# Antibody Fv designs against a Burkholderia DUF3562 protein

Target, a DUF3562 domain-containing protein from Burkholderia (possibly one domain of it): MHQDTLFDSLLAAARRRSITEGEVMHMLDDEIARLADGARIHDYLRVIAIRRVRERIVSHARAADEAHARRPGAR

Starting Fv, heavy and light variable domains: VH: EVQLVESGGGLVQPGGSLRLSCAASGYRISKYALHWVRQAPGKGLEWIGGIRPGSGNTIFSPKFKGRFTISADTSKNTAYLQMNSLRAEDTAVYYCARAGFFQRFPYWGQGTLVTVSS VL: DIQMTQSPSSLSASVGDRVTITCRASSSISKYYLHWYQQKPGKAPKLLIYSASVLESGVPSRFSGSRSGTDFTLTISSLQPEDFATYYCQQAYSGTTFGQGTKVEIK

Backbone model:
Amino acid sequence: MHQDTLFDSLLAAARRRSITEGEVMHMLDDEIARLADGARIHDYLRVIAIRRVRERIVSHARAADEAHARRPGAR
Amino acid sequence: EVQLVESGGGLVQPGGSLRLSCAASGYRISKYALHWVRQAPGKGLEWIGGIRPGSGNTIFSPKFKGRFTISADTSKNTAYLQMNSLRAEDTAVYYCARAGFFQRFPYWGQGTLVTVSS
Amino acid sequence: DIQMTQSPSSLSASVGDRVTITCRASSSISKYYLHWYQQKPGKAPKLLIYSASVLESGVPSRFSGSRSGTDFTLTISSLQPEDFATYYCQQAYSGTTFGQGTKVEIK
């Protein structure tokens, strides 16, 4: 059940950024499509997809925070 | 908007063959797996199998392996179900559905009826 | 080869009733591979709930899903006229198997 724990972590990260479960599933649909070219969907590909979407959500929040930090007095 | 439209259903005699089409619009079929599910009149849903059109890789319910084949033509944005050696118990509405993560089916076509009768 | 035993096969209910439908998996499956569909006569199935408990977009909050062990439950907290339909569970953990369906009819 390692996949289940990782997915729960992804959902928790998404909730903190007000990203819906539907949006997360769309991101995962897109990511698995990229990874599965020419191959069956094995459990390890799903784990990789979940990790990459989680990284993207965290990265997007970091980039937004950095953009705000560059603007003096921005609120 | 994502749409799936099945066609090619009709009346066929036992022992006959039929090819069904699933025409997709609103996305490229090479991007997502596409599955076939059937429903006999008054009965439940029965999974047949699926394809990843980009690779051509297929998966089948053990029940249908050997008699049915699934293919796709990405240039026509269309998937196909080839059914051979048809029997009366193959009478059903045949649906195509687009798979998402965890193999949930958020998009379905309207279905096409296949009747296998003498 | 995972079988899904759905119960009841049919039920009669009134508008406003609480309705509970159960699918039992023949072996342990990850909850993320269990999905629920609604089907009205002459129509394709419609995804209601995916991964045991997550509502599909546009699905009313009166629908909910849960798991206890190998038992998965769909609940309609207050049945509405548009909820009279047949409901199916799907496991996608190993291939795909649907439950046999539960028909919810007007009493």
């Amino acid at each position: 059940m390692h996949q289940d724990t990782l997915f729960d972590s992804l959902l928790a990260a998404a909730r903190r950024r007000s990203i819906t479960e539907g949006e997360v599933m769309h991101m995962l649909d897109d990511e698995i499509a990229r990874l599965a070219d020419g191959a069956r969907i094995h459990d390890y590909l799903r784990v990789i997809a979940i990790r990459r979407v989680r990284e993207r959500i965290v990265s997007h929040a970091r980039a937004a925070d950095e953009a705000h930090a560059r603007r003096p007095g921005a609120r | 908007e994502v749409q799936l439209v099945e066609s090619g259903g009709g009346l066929v005699q036992p022992g006959g063959s039929l090819r069904l089409s699933c025409a997709a619009s609103g996305y490229r079929i090479s991007k997502y797996a596409l599955h076939w599910v059937r429903q006999a009149p008054g009965k439940g849903l029965e999974w047949i199998g699926g394809i990843r059109p980009g690779s051509g890789n297929t998966i089948f319910s053990p029940k249908f392996k050997g008699r049915f084949t699934i293919s796709a033509d990405t240039s026509k944005n269309t998937a196909y179900l080839q059914m051979n050696s048809l029997r009366a118990e193959d009478t059903a509405v045949y649906y195509c559905a687009r798979a998402g993560f965890f193999q949930r089916f958020p998009y379905w076509g309207q279905g096409t009826l296949v009747t296998v009768s003498s | 080869d995972i079988q899904m035993t759905q119960s009841p096969s049919s039920l009669s209910a009134s508008v406003g009733d609480r309705v509970t439908i159960t699918c039992r998996a023949s072996s342990s499956i990850s909850k993320y591979y269990l999905h629920w569909y609604q089907q009205k006569p002459g129509k394709a199935p419609k995804l209601l709930i995916y991964s045991a408990s997550v509502l599909e977009s546009g699905v009313p909050s009166r629908f909910s899903g849960s798991r206890s062990g190998t038992d998965f439950t769909l609940t309609i907290s207050s049945l509405q006229p548009e909820d009279f339909a047949t409901y199916y569970c799907q496991q996608a953990y190993s291939g795909t198997t649907f439950g046999q369906g539960t028909k919810v009819e007007i009493k």

The site is mostly helical. It includes acidic target residues (Asp4, Asp8, Asp29, Asp30), nonpolar ones (Phe7, Met25, Leu28, Ile32, Ala49, Ile50), Arg46 and a loop from Ala36 to Ile41. Numbering runs sequentially along each chain and follows no antibody scheme. All structures are modeled, and every statement about binding is a prediction from those models rather than a measurement.

## 1. Heavy-chain K31L

Heavy-chain Lys31, in CDR-H1, forms a salt bridge with target Asp30 and rests against Ala33. Leucine here is expected to reduce affinity, so the starting design remains the running best. The variant yields no reliable pose, but losing the charge that pairs with Asp30 is a plausible cause.

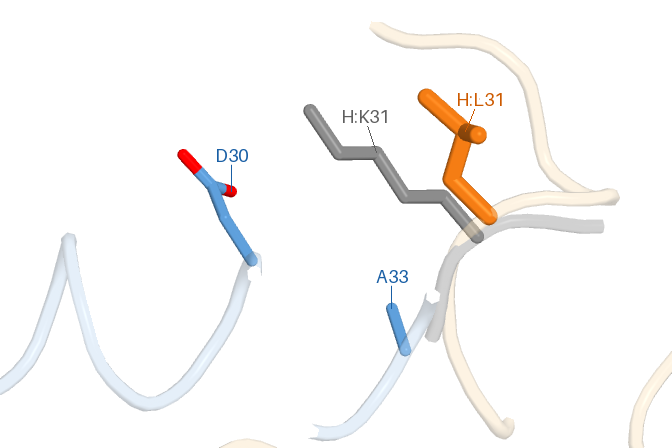
Heavy-chain K31L near target Asp30 and Ala33, with the old side chain gray, the new one orange and target residues blue. Dashes in these pictures mark polar contacts in a single prediction; the discussion ignores those that don't recur across predictions.

## 2. Light-chain S30N

Light-chain Ser30, in CDR-L1, hydrogen-bonds to target Asp4. The change is expected to enhance affinity greatly and is carried forward. Asparagine keeps that bond, so the local contacts do not explain the gain. A shift in the overall fit may contribute: heavy-chain Arg52 now touches target Gly38 and bonds to its backbone, while heavy-chain Ser55 bonds to the Asp37 backbone.

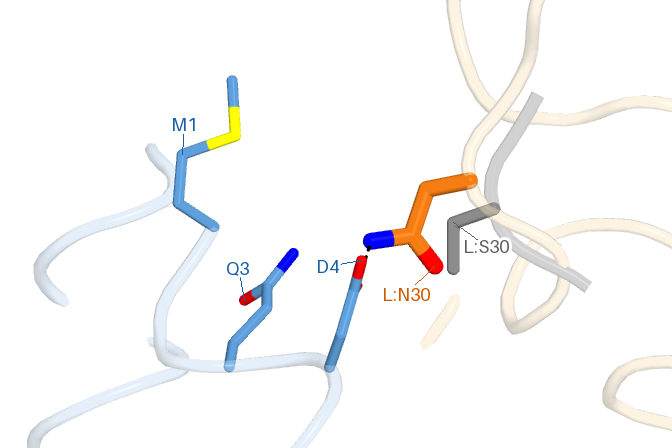
Light-chain S30N beside target Met1, Gln3 and Asp4.

## 3. Light-chain Y33F

In the running best, light-chain Tyr33 of CDR-L1 lies against target Arg46 and hydrogen-bonds to it. Removing its hydroxyl is expected to enhance affinity, and this design becomes the running best. Phenylalanine retains the packing without the bond. The hydroxyl may not have repaid the cost of shedding its surrounding water.

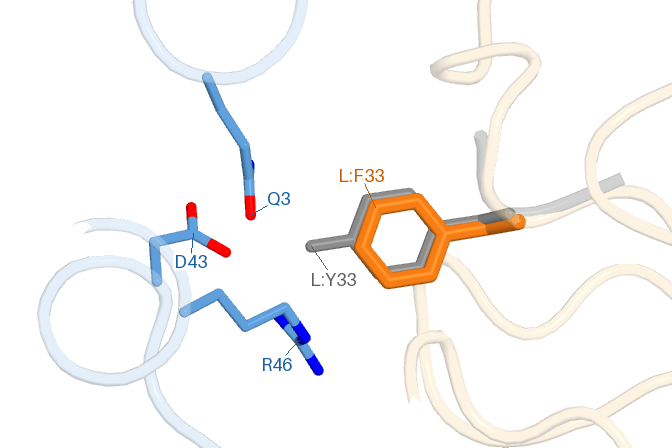
Light-chain Y33F with target Gln3, Asp43 and Arg46.

## 4. Heavy-chain S55K and N57S

Both CDR-H2 residues, Ser55 and Asn57, touch target Asp37 and hydrogen-bond to its backbone; Asn57 also meets Gly38. Together the changes are expected to enhance affinity, and both are kept.

Lys55 stays against Asp37 but bonds to the Ala36 backbone, and Ser57 makes a backbone-to-backbone bond with Ala39. Heavy-chain Tyr32 loses contact with target Ala33, as does heavy-chain Arg52 with Asp37. The two loops may fit together better this way, though neither change can be credited alone.

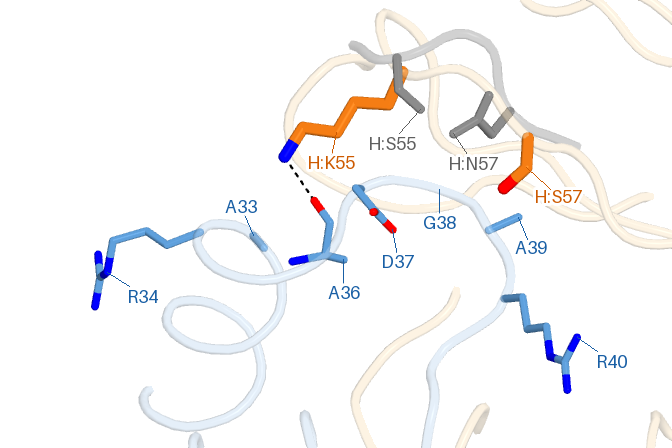
Heavy-chain S55K and N57S along target Ala36, Asp37, Gly38 and Ala39.

## 5. Heavy-chain F101N

Heavy-chain Phe101, in CDR-H3, nestles among target Met25, Leu28, Ile32, Arg46, Ala49 and Ile50, and its backbone hydrogen-bonds to Asp29. Asparagine is expected to reduce affinity sharply and is not kept. The model cannot place this variant with confidence. A small polar amide probably leaves the largely hydrophobic pocket underfilled.

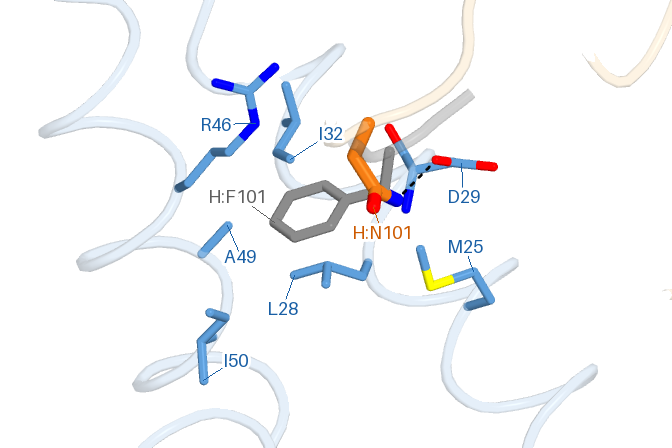
Heavy-chain F101N among target Met25, Leu28, Ile32, Arg46, Ala49 and Ile50.

## 6. Heavy-chain F102L and light-chain Y50H

Heavy-chain Phe102 of CDR-H3 contacts target Phe7 and Arg46, while light-chain Tyr50, a framework residue, lies against Met25. The pair is expected to reduce affinity substantially, leaving the running best unchanged.

His50 still meets Met25, but Leu102 only grazes its two partners. Heavy-chain Phe101 loses target Ala49, and heavy-chain Tyr32 regains Ala33. Looser CDR-H3 packing is a likely cause, although the histidine may share responsibility.

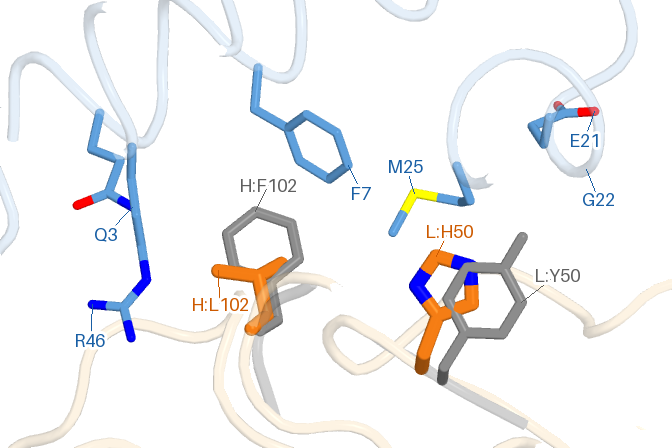
Heavy-chain F102L and light-chain Y50H with target Phe7, Met25 and Arg46.

## 7. Heavy-chain R52Q

Heavy-chain Arg52, in CDR-H2, leans on target Ala36 and Gly38 and hydrogen-bonds to the Gly38 backbone. With glutamine, affinity is expected to stay about the same, so arginine remains. Gln52 touches Gly38 and Ala39 without the bond, while heavy-chain Tyr32 picks up target Ala33 and heavy-chain Lys55 picks up Gly38. Positive charge appears dispensable here.

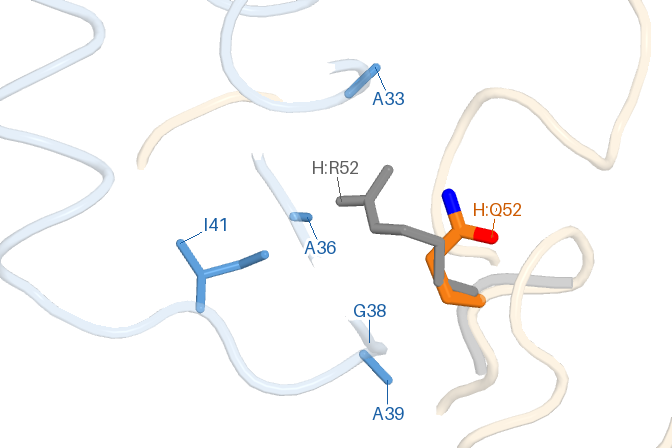
Heavy-chain R52Q near target Ala36, Gly38 and Ala39.

## 8. Heavy-chain F102Q

Heavy-chain Phe102, which contacts target Phe7 and Arg46, is now changed alone. Glutamine is expected to reduce affinity and is dropped. It keeps Arg46 but loses Phe7; once more heavy-chain Phe101 loses target Ala49 and heavy-chain Tyr32 gains Ala33. The aromatic ring probably spans both partners better than glutamine or leucine can.

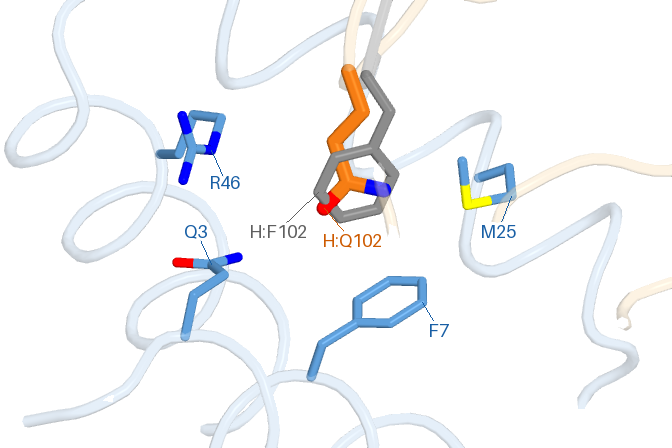
Heavy-chain F102Q with target Phe7, Met25 and Arg46.

## 9. Light-chain F33T

Light-chain Phe33 rests on target Arg46. A threonine in its place is expected to reduce affinity, and the running best stands. The new side chain scarcely reaches Arg46. Being both short and polar, it may give up packing while offering nothing in return.

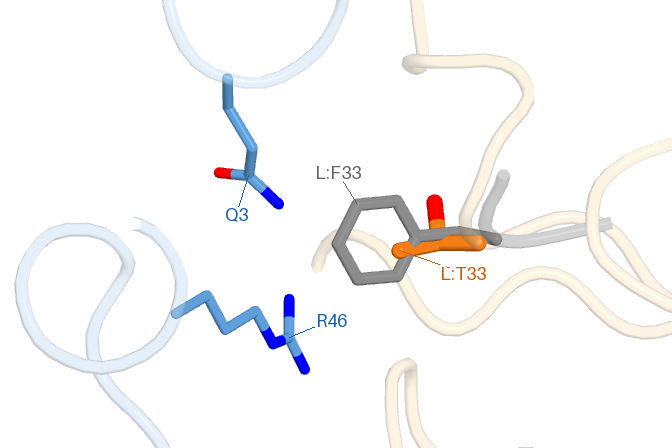
Light-chain F33T beside target Gln3 and Arg46.

## 10. Heavy-chain K55M

Heavy-chain Lys55 touches target Asp37 and hydrogen-bonds to the Ala36 backbone. Little difference in affinity is expected from methionine, and lysine stays. Met55 preserves the Asp37 contact without the bond, suggesting that neither the bond nor the charge contributes much.

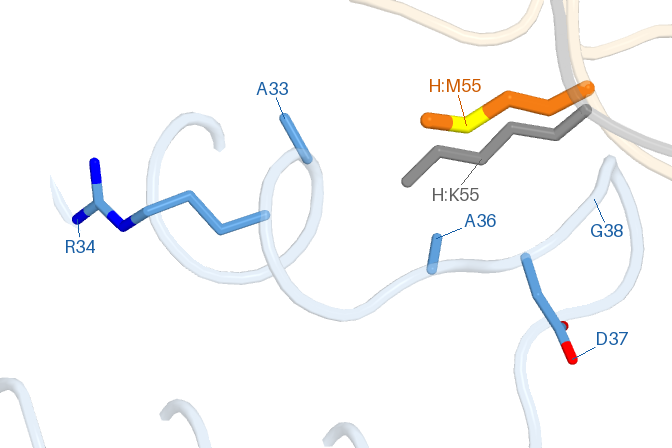
Heavy-chain K55M near target Ala36, Asp37 and Gly38.

## 11. Heavy-chain I51V

Heavy-chain Ile51, in CDR-H2, only brushes target Ala39. The change is expected to leave affinity essentially unaltered and is not adopted. Valine makes equally faint contact, and heavy-chain Tyr32 gains target Ala33. The position seems too peripheral for one methyl group to matter.

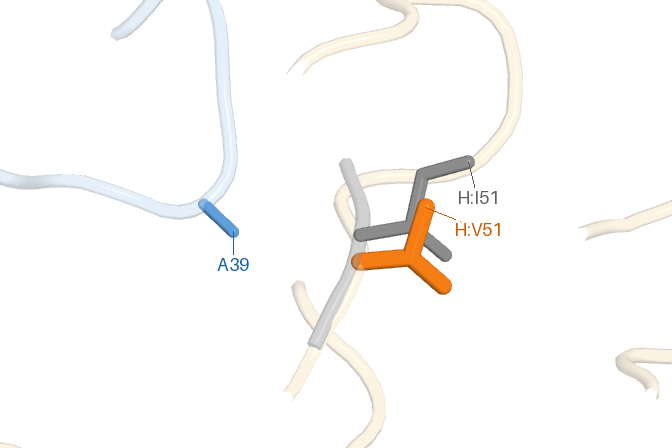
Heavy-chain I51V next to target Ala39.

## 12. Heavy-chain R52K

Heavy-chain Arg52 lies along target Ala36 and Gly38, bonding to the latter's backbone. Lysine is expected to reduce affinity severely, so arginine is retained. No dependable pose emerges to explain this. Since neutral glutamine is tolerated, the flat, hydrogen-bonding end shared by arginine and glutamine may matter more than charge.

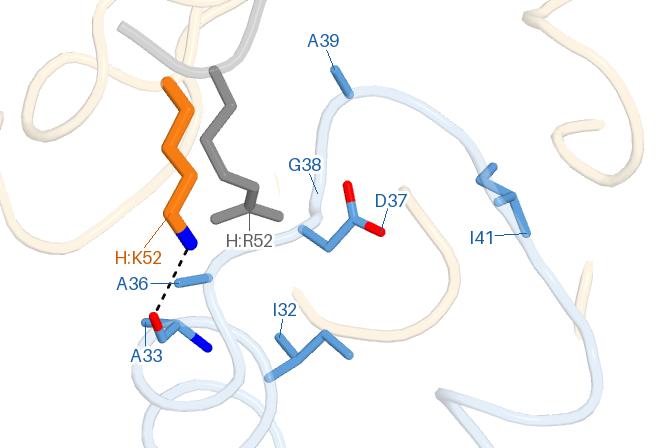
Heavy-chain R52K with target Ala36, Asp37, Gly38 and Ala39.

## 13. Heavy-chain F101Y

This change adds a hydroxyl to heavy-chain Phe101, in the target pocket that includes Met25, Leu28, Ile32 and Ile50. A large reduction in affinity is expected, and the running best holds. The variant's placement is uncertain, but the pocket may have little room for an extra polar group.

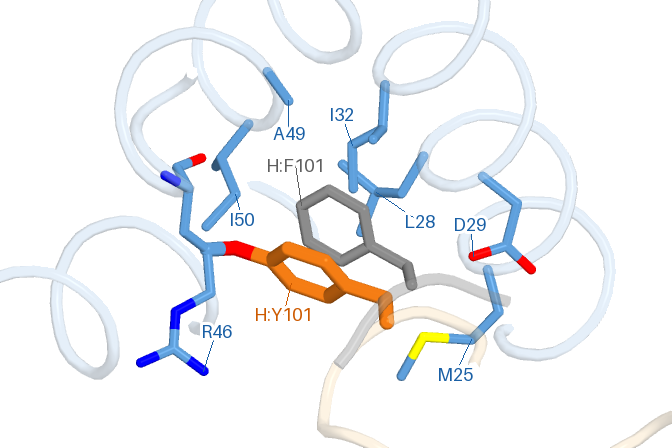
Heavy-chain F101Y among target Met25, Leu28, Ile32, Arg46, Ala49 and Ile50.

## 14. Light-chain Y32N

Light-chain Tyr32, in CDR-L1, touches target Asp4 and Phe7 and hydrogen-bonds to Asp8 and the Asp4 backbone. Asparagine is expected to enhance affinity, giving a new running best. It keeps only the Phe7 contact, so the contacts do not account for the improvement. Perhaps a smaller residue lets the loop settle more comfortably against the helix.

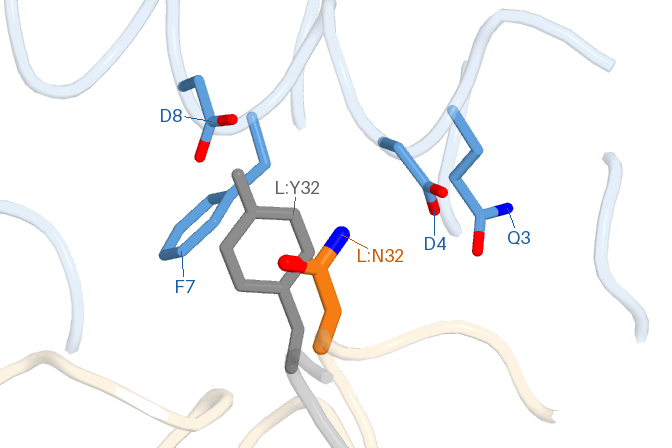
Light-chain Y32N beside target Asp4, Phe7 and Asp8.

## 15. Light-chain F33V

Light-chain Phe33 still sits against target Arg46. Valine is expected to give similar affinity, and phenylalanine stays. Val33 hardly touches Arg46, but heavy-chain Phe102 gains target Met25 and Ile50, and the backbone of light-chain Lys31 bonds to target Asp4.

Those contacts may compensate. Valine's nonpolar character could also explain why it fares better than the similarly sized threonine, although threonine was tried before light-chain Y32N was in place.

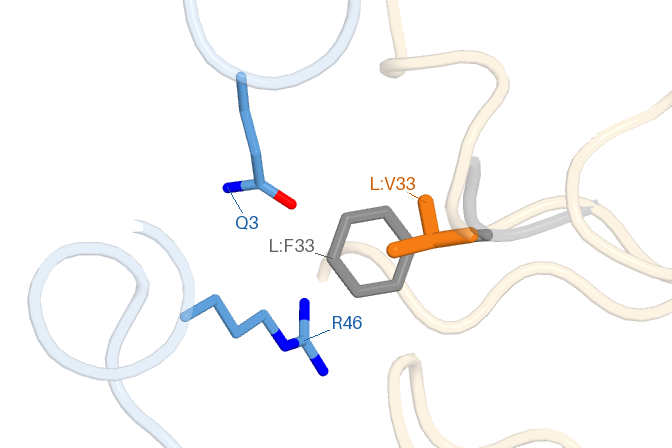
Light-chain F33V with target Gln3 and Arg46.

## 16. Light-chain Y50L

Light-chain Tyr50 lies against target Met25. No appreciable shift in affinity is expected with leucine, so the running best is unchanged. Leu50 maintains the contact, and light-chain Lys31 now touches target Asp4. A nonpolar surface seems sufficient beside the methionine, with or without a ring.

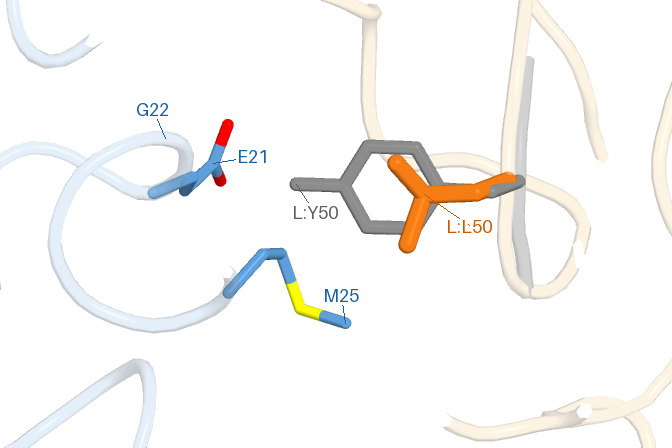
Light-chain Y50L near target Glu21, Gly22 and Met25.

## 17. Heavy-chain I51L and R104L

Heavy-chain Ile51 grazes target Ala39, while heavy-chain Arg104, in CDR-H3, rests on Met25 and forms a salt bridge with Asp29. Combined, the changes are expected to reduce affinity greatly, and neither is kept.

Leu51 has no persistent target contact, and Leu104 loses the salt bridge and most of its Met25 packing. Heavy-chain Arg52 leaves target Ala36 and Gly38 for the like-charged Arg40, while light-chain Lys31 gains target Asp4. The lost bridge and the charge repulsion could both hurt, and the two changes cannot be separated.

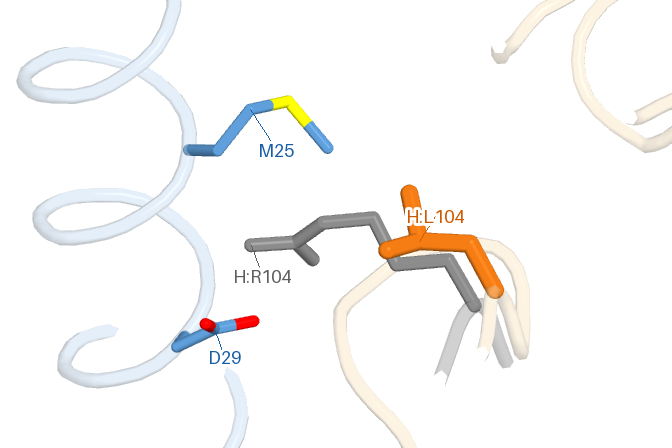
Heavy-chain R104L with target Met25 and Asp29.

## 18. Heavy-chain F101Y with light-chain Asn32

Heavy-chain Phe101, which fills the pocket and bonds to target Asp29 through its backbone, is changed to tyrosine in the newer running best. Again the change is expected to reduce affinity sharply, and it is discarded.

This time there is a pose. Tyr101 keeps most pocket contacts and the Asp29 bond, and adds a bond to the Arg46 backbone, but loses Ile50. Light-chain Asn32 also bonds to target Asp4. The new bonds apparently cannot offset a poorer fit in the hydrophobic pocket.

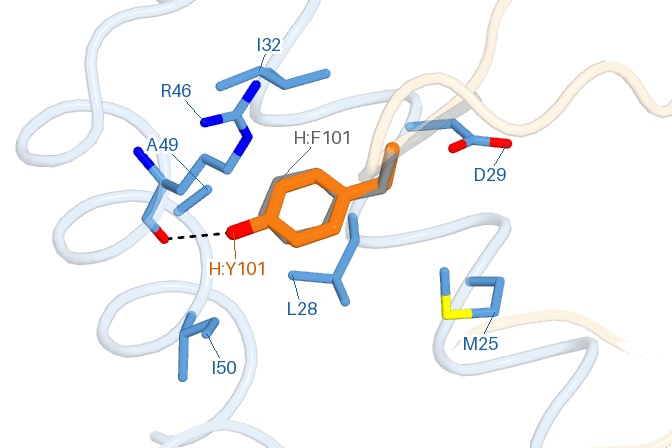
Heavy-chain F101Y with target Met25, Asp29, Arg46, Ala49 and Ile50.

## The final design

Design 14 is the best overall, combining light-chain S30N, Y32N and Y33F with heavy-chain S55K and N57S. It is expected to enhance affinity greatly over the start, and its interface is modeled with confidence.

Final sequence: VH: EVQLVESGGGLVQPGGSLRLSCAASGYRISKYALHWVRQAPGKGLEWIGGIRPGKGSTIFSPKFKGRFTISADTSKNTAYLQMNSLRAEDTAVYYCARAGFFQRFPYWGQGTLVTVSS VL: DIQMTQSPSSLSASVGDRVTITCRASSSINKNFLHWYQQKPGKAPKLLIYSASVLESGVPSRFSGSRSGTDFTLTISSLQPEDFATYYCQQAYSGTTFGQGTKVEIK

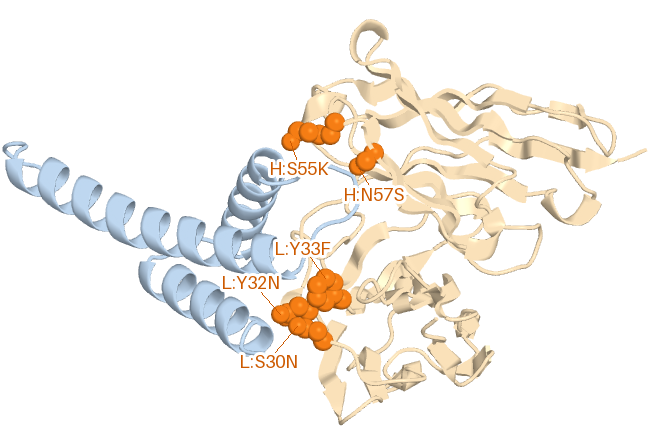
The final complex, with the target pale blue, the binder pale orange and side chains that differ from the start as orange spheres.

## What the target wants

The predictions favor an interface built around CDR-H3. Heavy-chain Phe101 fills the hydrophobic pocket, where both asparagine and tyrosine fare badly, and heavy-chain Phe102 spans target Phe7 and Arg46. They also favor keeping positive partners for the nearby aspartates: heavy-chain Lys31 for Asp30 and probably heavy-chain Arg104 for Asp29, though the latter was never changed alone.

Along the target's Ala36 to Ile41 loop, the models favor arginine or glutamine at heavy-chain 52, with Ser57 accompanied by lysine or methionine at 55. On the light chain they favor asparagine at 30 and 32, flanking the Lys31 that pairs with target Asp8 in the final design. Phenylalanine or valine suits light-chain 33, and tyrosine or leucine suits light-chain 50.

The predictions argue against polar groups in the central pocket, losing the ring at heavy-chain 102, lysine at heavy-chain 52 and threonine at light-chain 33. Extra hydrogen bonds are no guarantee of higher predicted affinity on this target, where the fit of the side chain often appears to matter more.